# Mutating an antibody Fv against a bacterial GYD family protein

The target, a bacterial GYD family protein: MFRYLTLIQFTDQGARNVDNSLQRASDFGKSVSDAGGKLVSQVWTVGQYDGCVVFETPDEATGSALLVKLAKDGNVRTQTMRCYDNEEFADILKVVS

The starting antibody Fv: VH: QVQLVQSGAEVKKPGASVKVSCKASGYTLDFVAFHWVRQAPGQGLEWMGRIIIELDLTKYAPRLQDRVTMTRDTSTSTVYMELSSLRSEDTAVYYCAREDYDYDNDGFYWGQGTTVTVSS VL: DVVMTQSPLSLPVTLGQPASISCKSSQSLLFNGDITYLNWFQQRPGQSPRRLIYELSKRDSGVPDRFSGSGSGTDFTLKISRVEAEDVGVYYCMQSAHPVRTFGQGTRLEIK

The site is mostly helical. One stretch of the target presents the polar side chains of Gln23, Ser26, Asp27, Lys30 and Asp34, flanked by nonpolar Leu22 and Ala35. A second contributes Thr62, Leu66, Lys69 and Lys72, with loop residue Asp73 just beyond. Strand residues, including Leu39 and Trp44, complete the surface.

Antibody residues carry HC or LC for the heavy or light chain, and unprefixed residues belong to the target. Numbering is sequential along each chain. The structures and binding effects are plausible, but all are computed rather than measured.

## HC L55V

If the antibody is given HC L55V, it is predicted to bind much as before. HC Leu55, in CDR-H2, rests against Thr62. The shorter valine cannot be placed reliably, so we cannot tell whether that contact survives. The starting design stays.

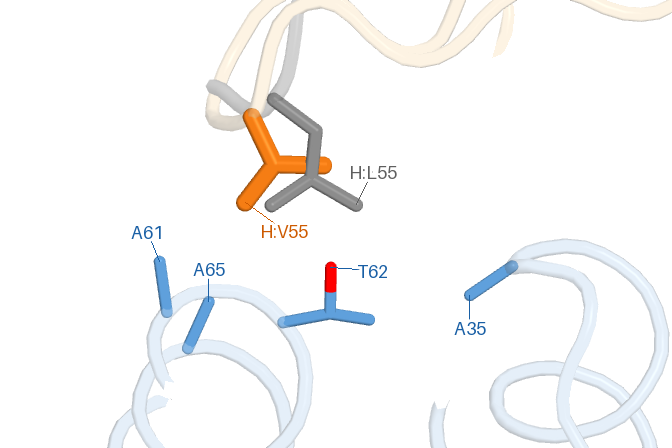
HC L55V near Thr62 and Ala65, with the old side chain gray, the new one orange and target residues blue. Throughout, dashed lines are the polar contacts of just the one model drawn; the text goes by what most predictions agree on, which may be fewer bonds.

## HC D102Q

Predicted binding with HC D102Q worsens. HC Asp102, in CDR-H3, lies close to Asp73, so a neutral amide might have relieved some repulsion. The glutamine's position is uncertain, however, and the contacts do not explain the loss. The aspartate remains.

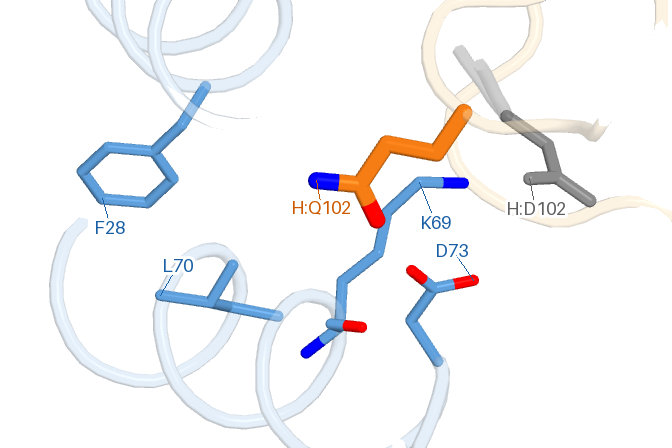
HC D102Q beside Phe28, Lys69, Leu70 and Asp73.

## LC Y37H

LC Y37H, within CDR-L1, is predicted to disfavor binding. LC Tyr37 hydrogen-bonds to Ser26 and lies against Lys30. Histidine may be too short to do both jobs, though the model gives no dependable placement to check. The tyrosine is retained.

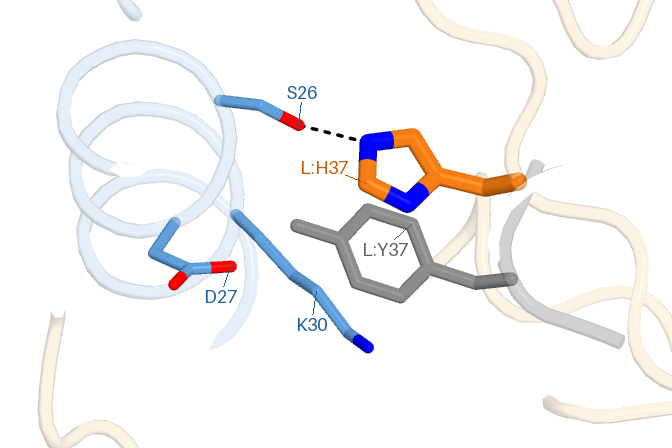
LC Y37H with Ser26, Asp27 and Lys30.

## HC D106K

The HC D106K mutant is classed as affinity-enhancing in the prediction. HC Asp106, in CDR-H3, holds a negative charge near Asp27, whereas lysine forms a salt bridge with it. Turning repulsion into attraction probably explains the gain, and this candidate becomes the best design so far.

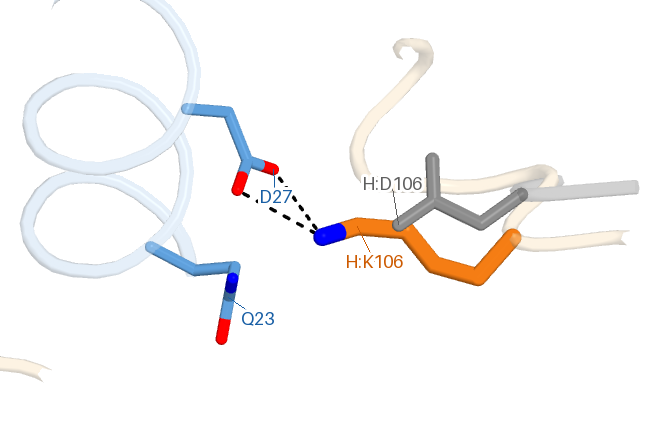
HC D106K next to Gln23 and Asp27.

## LC P99A

Compared with the best design so far, LC P99A produces equivalent predicted binding. LC Pro99, in CDR-L3, only grazes Ser33 and Asp34, and alanine makes no persistent contact. There seems little to lose here, and the mutation is not kept.

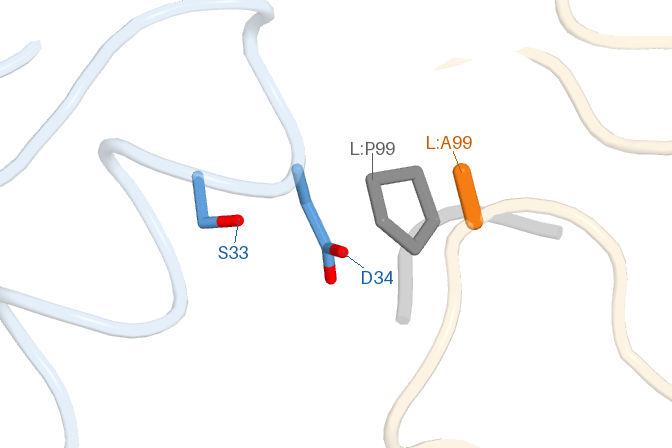
LC P99A near Ser33 and Asp34.

## HC L57V

In the HC L57V mutant, modelled binding is greatly enhanced. Both leucine and valine sit against Ala35, so the contact changes lie around this CDR-H2 position: HC Arg50 now packs against Asp34, HC Ile52 reaches Ala35, and LC Tyr37 gains a hydrogen bond to Asp27. The smaller side chain may let the whole Fv settle more closely onto the helix. The mutation is carried forward alongside HC D106K.

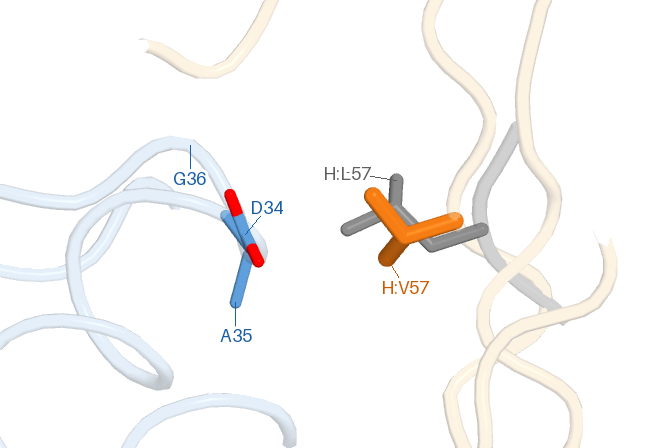
HC L57V with Asp34, Ala35 and Gly36.

## HC A33Y

Given HC A33Y, the antibody is expected to bind better. HC Ala33, in CDR-H1, has no lasting contact with the target, while tyrosine reaches Asp34, packing against it and forming a hydrogen bond. In CDR-H3, HC Tyr101 gains packing with Lys69, and HC Tyr103 with Lys69 and Leu70.

These additions apparently outweigh the loss of the salt bridge from HC Glu99 to Lys30, and of the packing of HC Phe31 with Leu66 and HC Arg50 with Asp34. The tyrosine joins the best design so far.

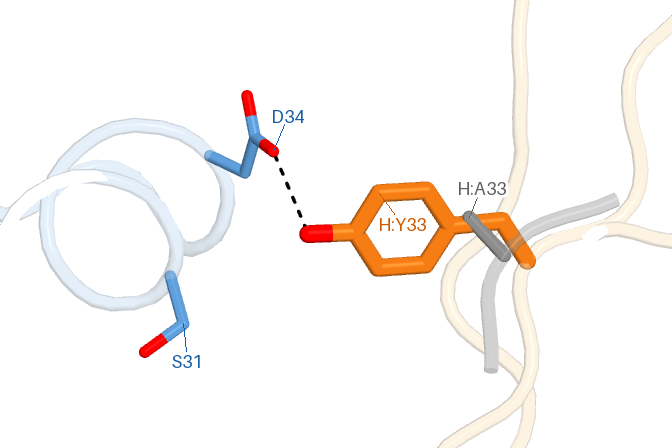
HC A33Y beside Ser31 and Asp34.

## HC F31W

Computed binding with HC F31W holds. In CDR-H1, HC Phe31 leans on Lys69, and the larger tryptophan also covers Ala65 and Leu66. Meanwhile HC Tyr101 loses its packing with Lys69, which may cancel the benefit. The phenylalanine stays.

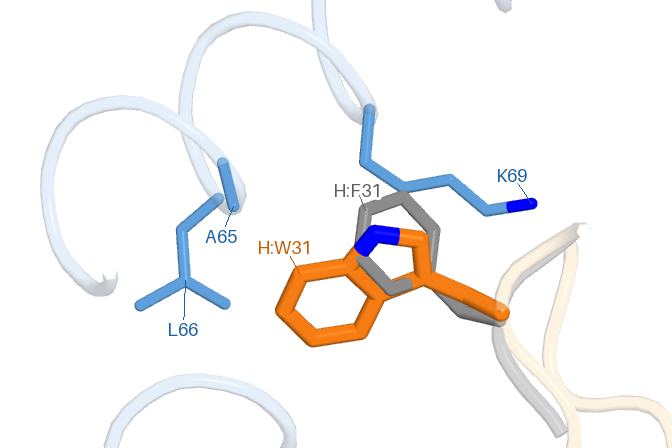
HC F31W with Ala65, Leu66 and Lys69.

## HC Y103I

HC Y103I, within CDR-H3, has a neutral influence on predicted binding. HC Tyr103 spreads across Arg24, Asp27, Phe28, Lys69 and Leu70, whereas isoleucine meets Gln23 and Arg24. The ring's broad footprint may contribute less than its size suggests. The mutation is not adopted.

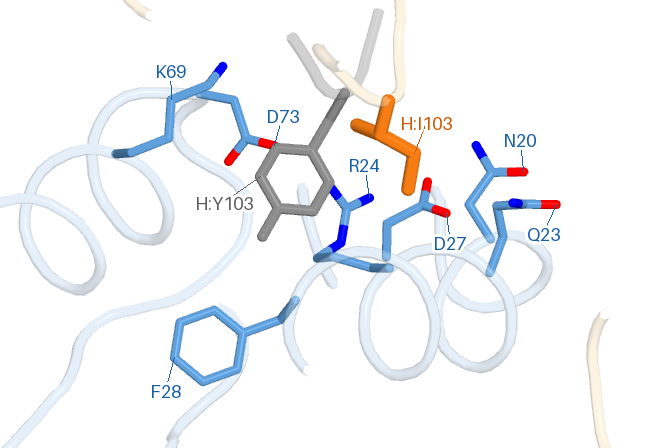
HC Y103I among target residues including Gln23, Arg24, Asp27, Phe28 and Lys69.

## HC K106E

The prediction classifies HC K106E as affinity-reducing. The salt bridge from HC Lys106 to Asp27 gives way to a pair of neighboring carboxylates. With both aspartate and glutamate faring worse than lysine, charge is the likely deciding factor, and the lysine remains.

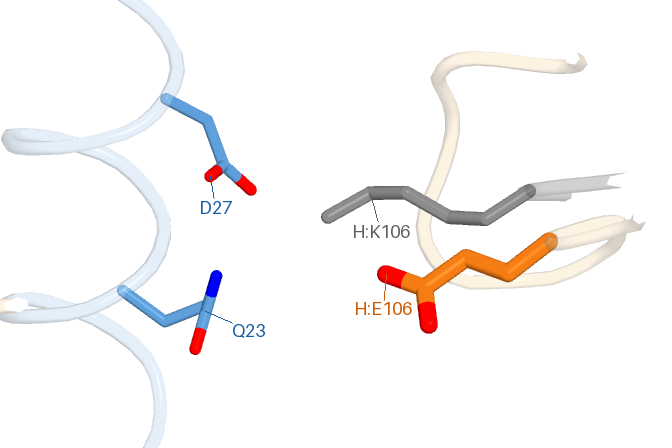
HC K106E next to Gln23 and Asp27.

## HC Y101E

Set against the best design so far, HC Y101E gives about the same computed binding. HC Tyr101 engages Lys69 through packing and a backbone hydrogen bond. Glutamate merely brushes Lys30 and Lys69, forming no salt bridge despite its complementary charge.

Elsewhere, HC Arg50 regains packing with Asp34, HC Asp102 approaches Asp73, and HC Tyr103 leaves Lys69. These shifts do not clearly explain the tolerance. The tyrosine is kept.

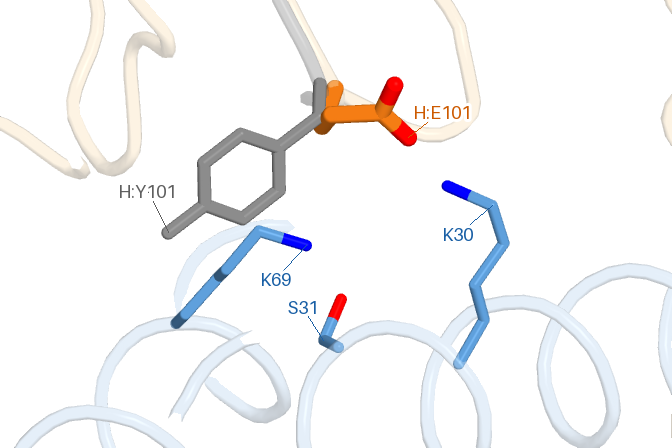
HC Y101E with Lys30, Ser31 and Lys69.

## LC S96G

In the LC S96G mutant, predicted binding is preserved. This CDR-L3 residue hydrogen-bonds to Lys30 through its backbone, which glycine also does, so the side chain seems dispensable. HC Phe31 picks up Leu66 while HC Tyr101 loses packing with Lys69. The serine stays.

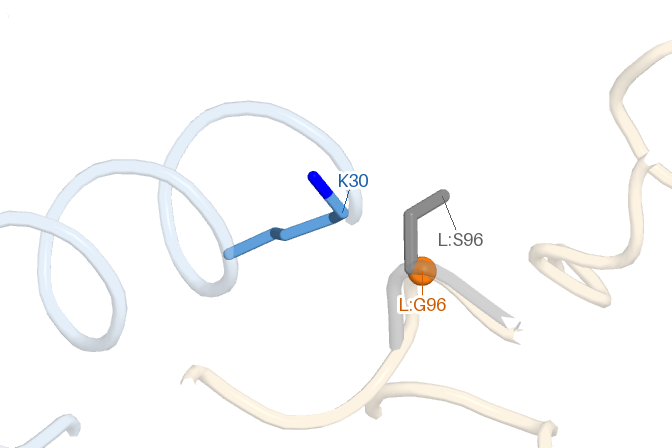
LC S96G beside Lys30.

## HC D104H

If the antibody receives HC D104H, it is expected to bind worse. HC Asp104, in CDR-H3, sits near the like-charged Asp73, and histidine makes only glancing contact with Asp73 and Asn75.

Its neighbors also shift. HC Asp102 moves close to Asp73, and HC Tyr103 trades Asp27, Lys69 and Leu70 for packing with Asn20 and a hydrogen bond to Asn75. This rearrangement may cost more than removing the charge saves, and the candidate is dropped.

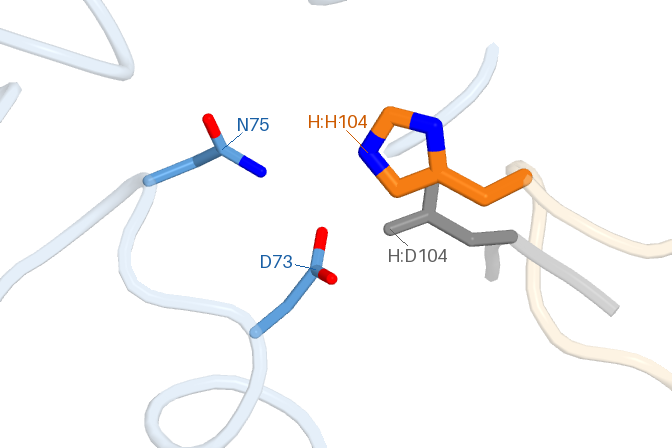
HC D104H near Asp73 and Asn75.

## LC Y37R

Modelled binding with LC Y37R weakens. LC Tyr37 hydrogen-bonds to Ser26 and to both the side chain and backbone of Asp27, while lying against Lys30. Arginine still engages Ser26 and Lys30 and makes a salt bridge with Asp27, but the bond to the Asp27 backbone disappears, as does HC Tyr103's contact with Lys69. Since histidine also fared worse, tyrosine's particular shape and hydroxyl probably matter, and it is retained.

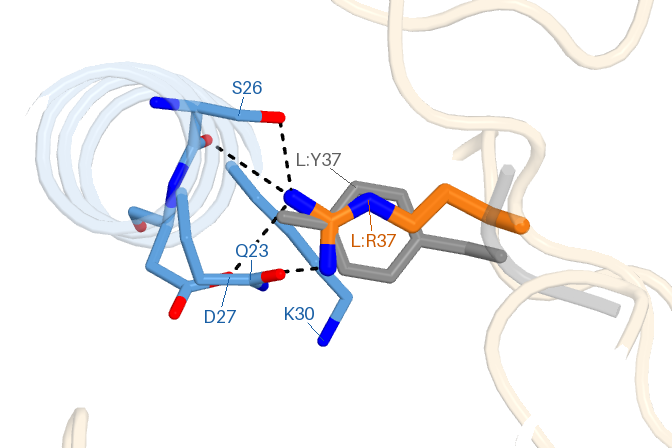
LC Y37R with Gln23, Ser26, Asp27 and Lys30.

## HC L55Y

HC L55Y, within CDR-H2, disfavors binding in the prediction. Leucine's contact with Thr62 is replaced by tyrosine's with Ala35, Ala65 and Leu66, and HC Asp102 comes near Asp73. Valine was tolerated earlier, so the ring may be too bulky for the Fv to seat well, even though it touches more of the target. The leucine remains.

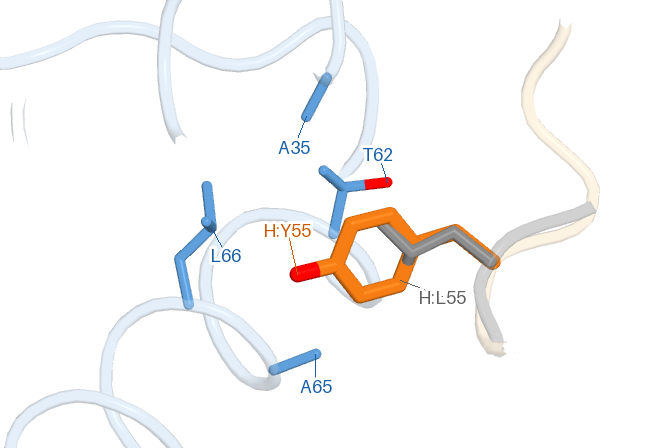
HC L55Y among Ala35, Thr62, Ala65 and Leu66.

## LC D34L

The LC D34L mutant is predicted to be affinity-enhancing. LC Asp34, in CDR-L1, puts a charged side chain against nonpolar Leu22. Leucine keeps that contact and extends to Ala25, Ser26 and Trp44. It probably suits this largely hydrophobic patch because it covers the surface without the cost of stripping water from a carboxylate. This candidate becomes the best design so far.

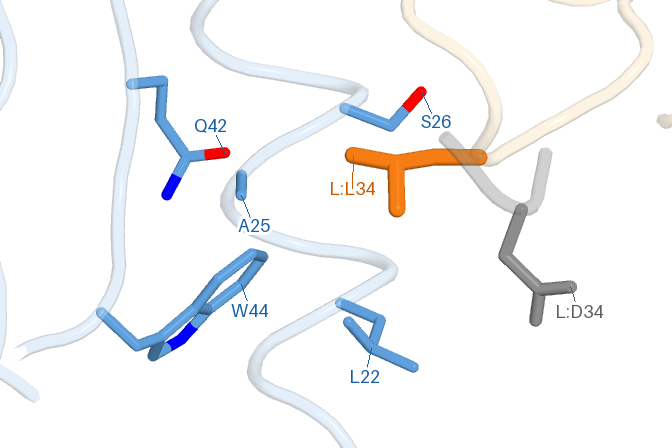
LC D34L with Leu22, Ala25, Ser26, Gln42 and Trp44.

## LC H98Y

Relative to the best design so far, LC H98Y yields equivalent modelled binding. Histidine and tyrosine alike only skim target Asp34, suggesting that this CDR-L3 position is peripheral. The histidine stays.

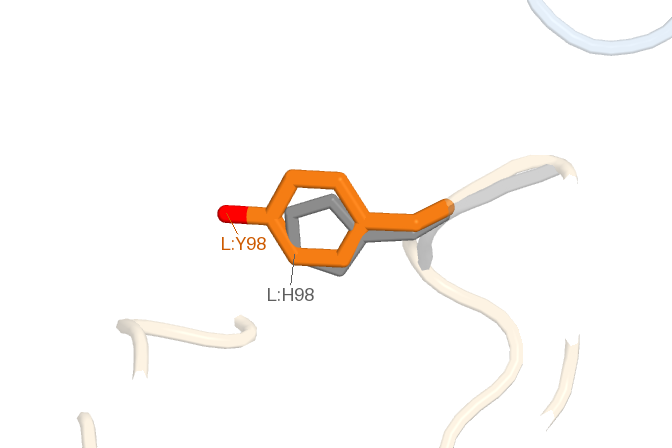
LC H98Y, with no target residue close enough to be drawn.

## The best design overall

The best design combines HC A33Y, HC L57V, HC D106K and LC D34L. It is predicted to bind far better than the start, and its interface is modelled with confidence.

Its sequence: VH: QVQLVQSGAEVKKPGASVKVSCKASGYTLDFVYFHWVRQAPGQGLEWMGRIIIELDVTKYAPRLQDRVTMTRDTSTSTVYMELSSLRSEDTAVYYCAREDYDYDNKGFYWGQGTTVTVSS VL: DVVMTQSPLSLPVTLGQPASISCKSSQSLLFNGLITYLNWFQQRPGQSPRRLIYELSKRDSGVPDRFSGSGSGTDFTLKISRVEAEDVGVYYCMQSAHPVRTFGQGTRLEIK

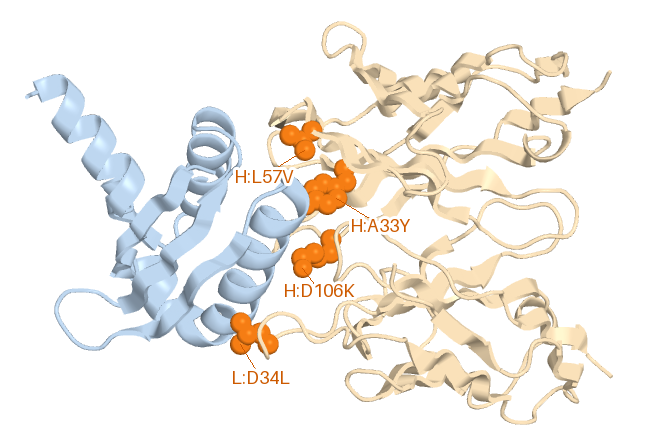
The final complex, with the target pale blue, the antibody pale orange and the side chains that differ from the start as orange spheres.

## What this target wants from a binder

The predictions favor a binder that matches the chemistry along the helix from Leu22 to Ala35. Its polar residues call for a positive charge at HC 106 facing Asp27, a tyrosine at LC 37 spanning Ser26, Asp27 and Lys30, and a tyrosine at HC 33 joining HC Arg50 and LC Arg101 around Asp34. Its nonpolar ends suit aliphatic side chains: leucine at LC 34 against Leu22 and nearby Trp44, and a compact valine at HC 57 against Ala35.

The predictions disfavor an acid at HC 106, histidine or arginine at LC 37, and a bulky ring at HC 55. They also caution against assuming that every like-charge pair needs removing, since the replacements tried for HC Asp102 and HC Asp104 both reduce computed binding. The changes tried in CDR-L3 and at HC 31, HC 101 and HC 103 make little difference. Overall, a good fit in size and chemistry appears to count for more than simply touching more of the target.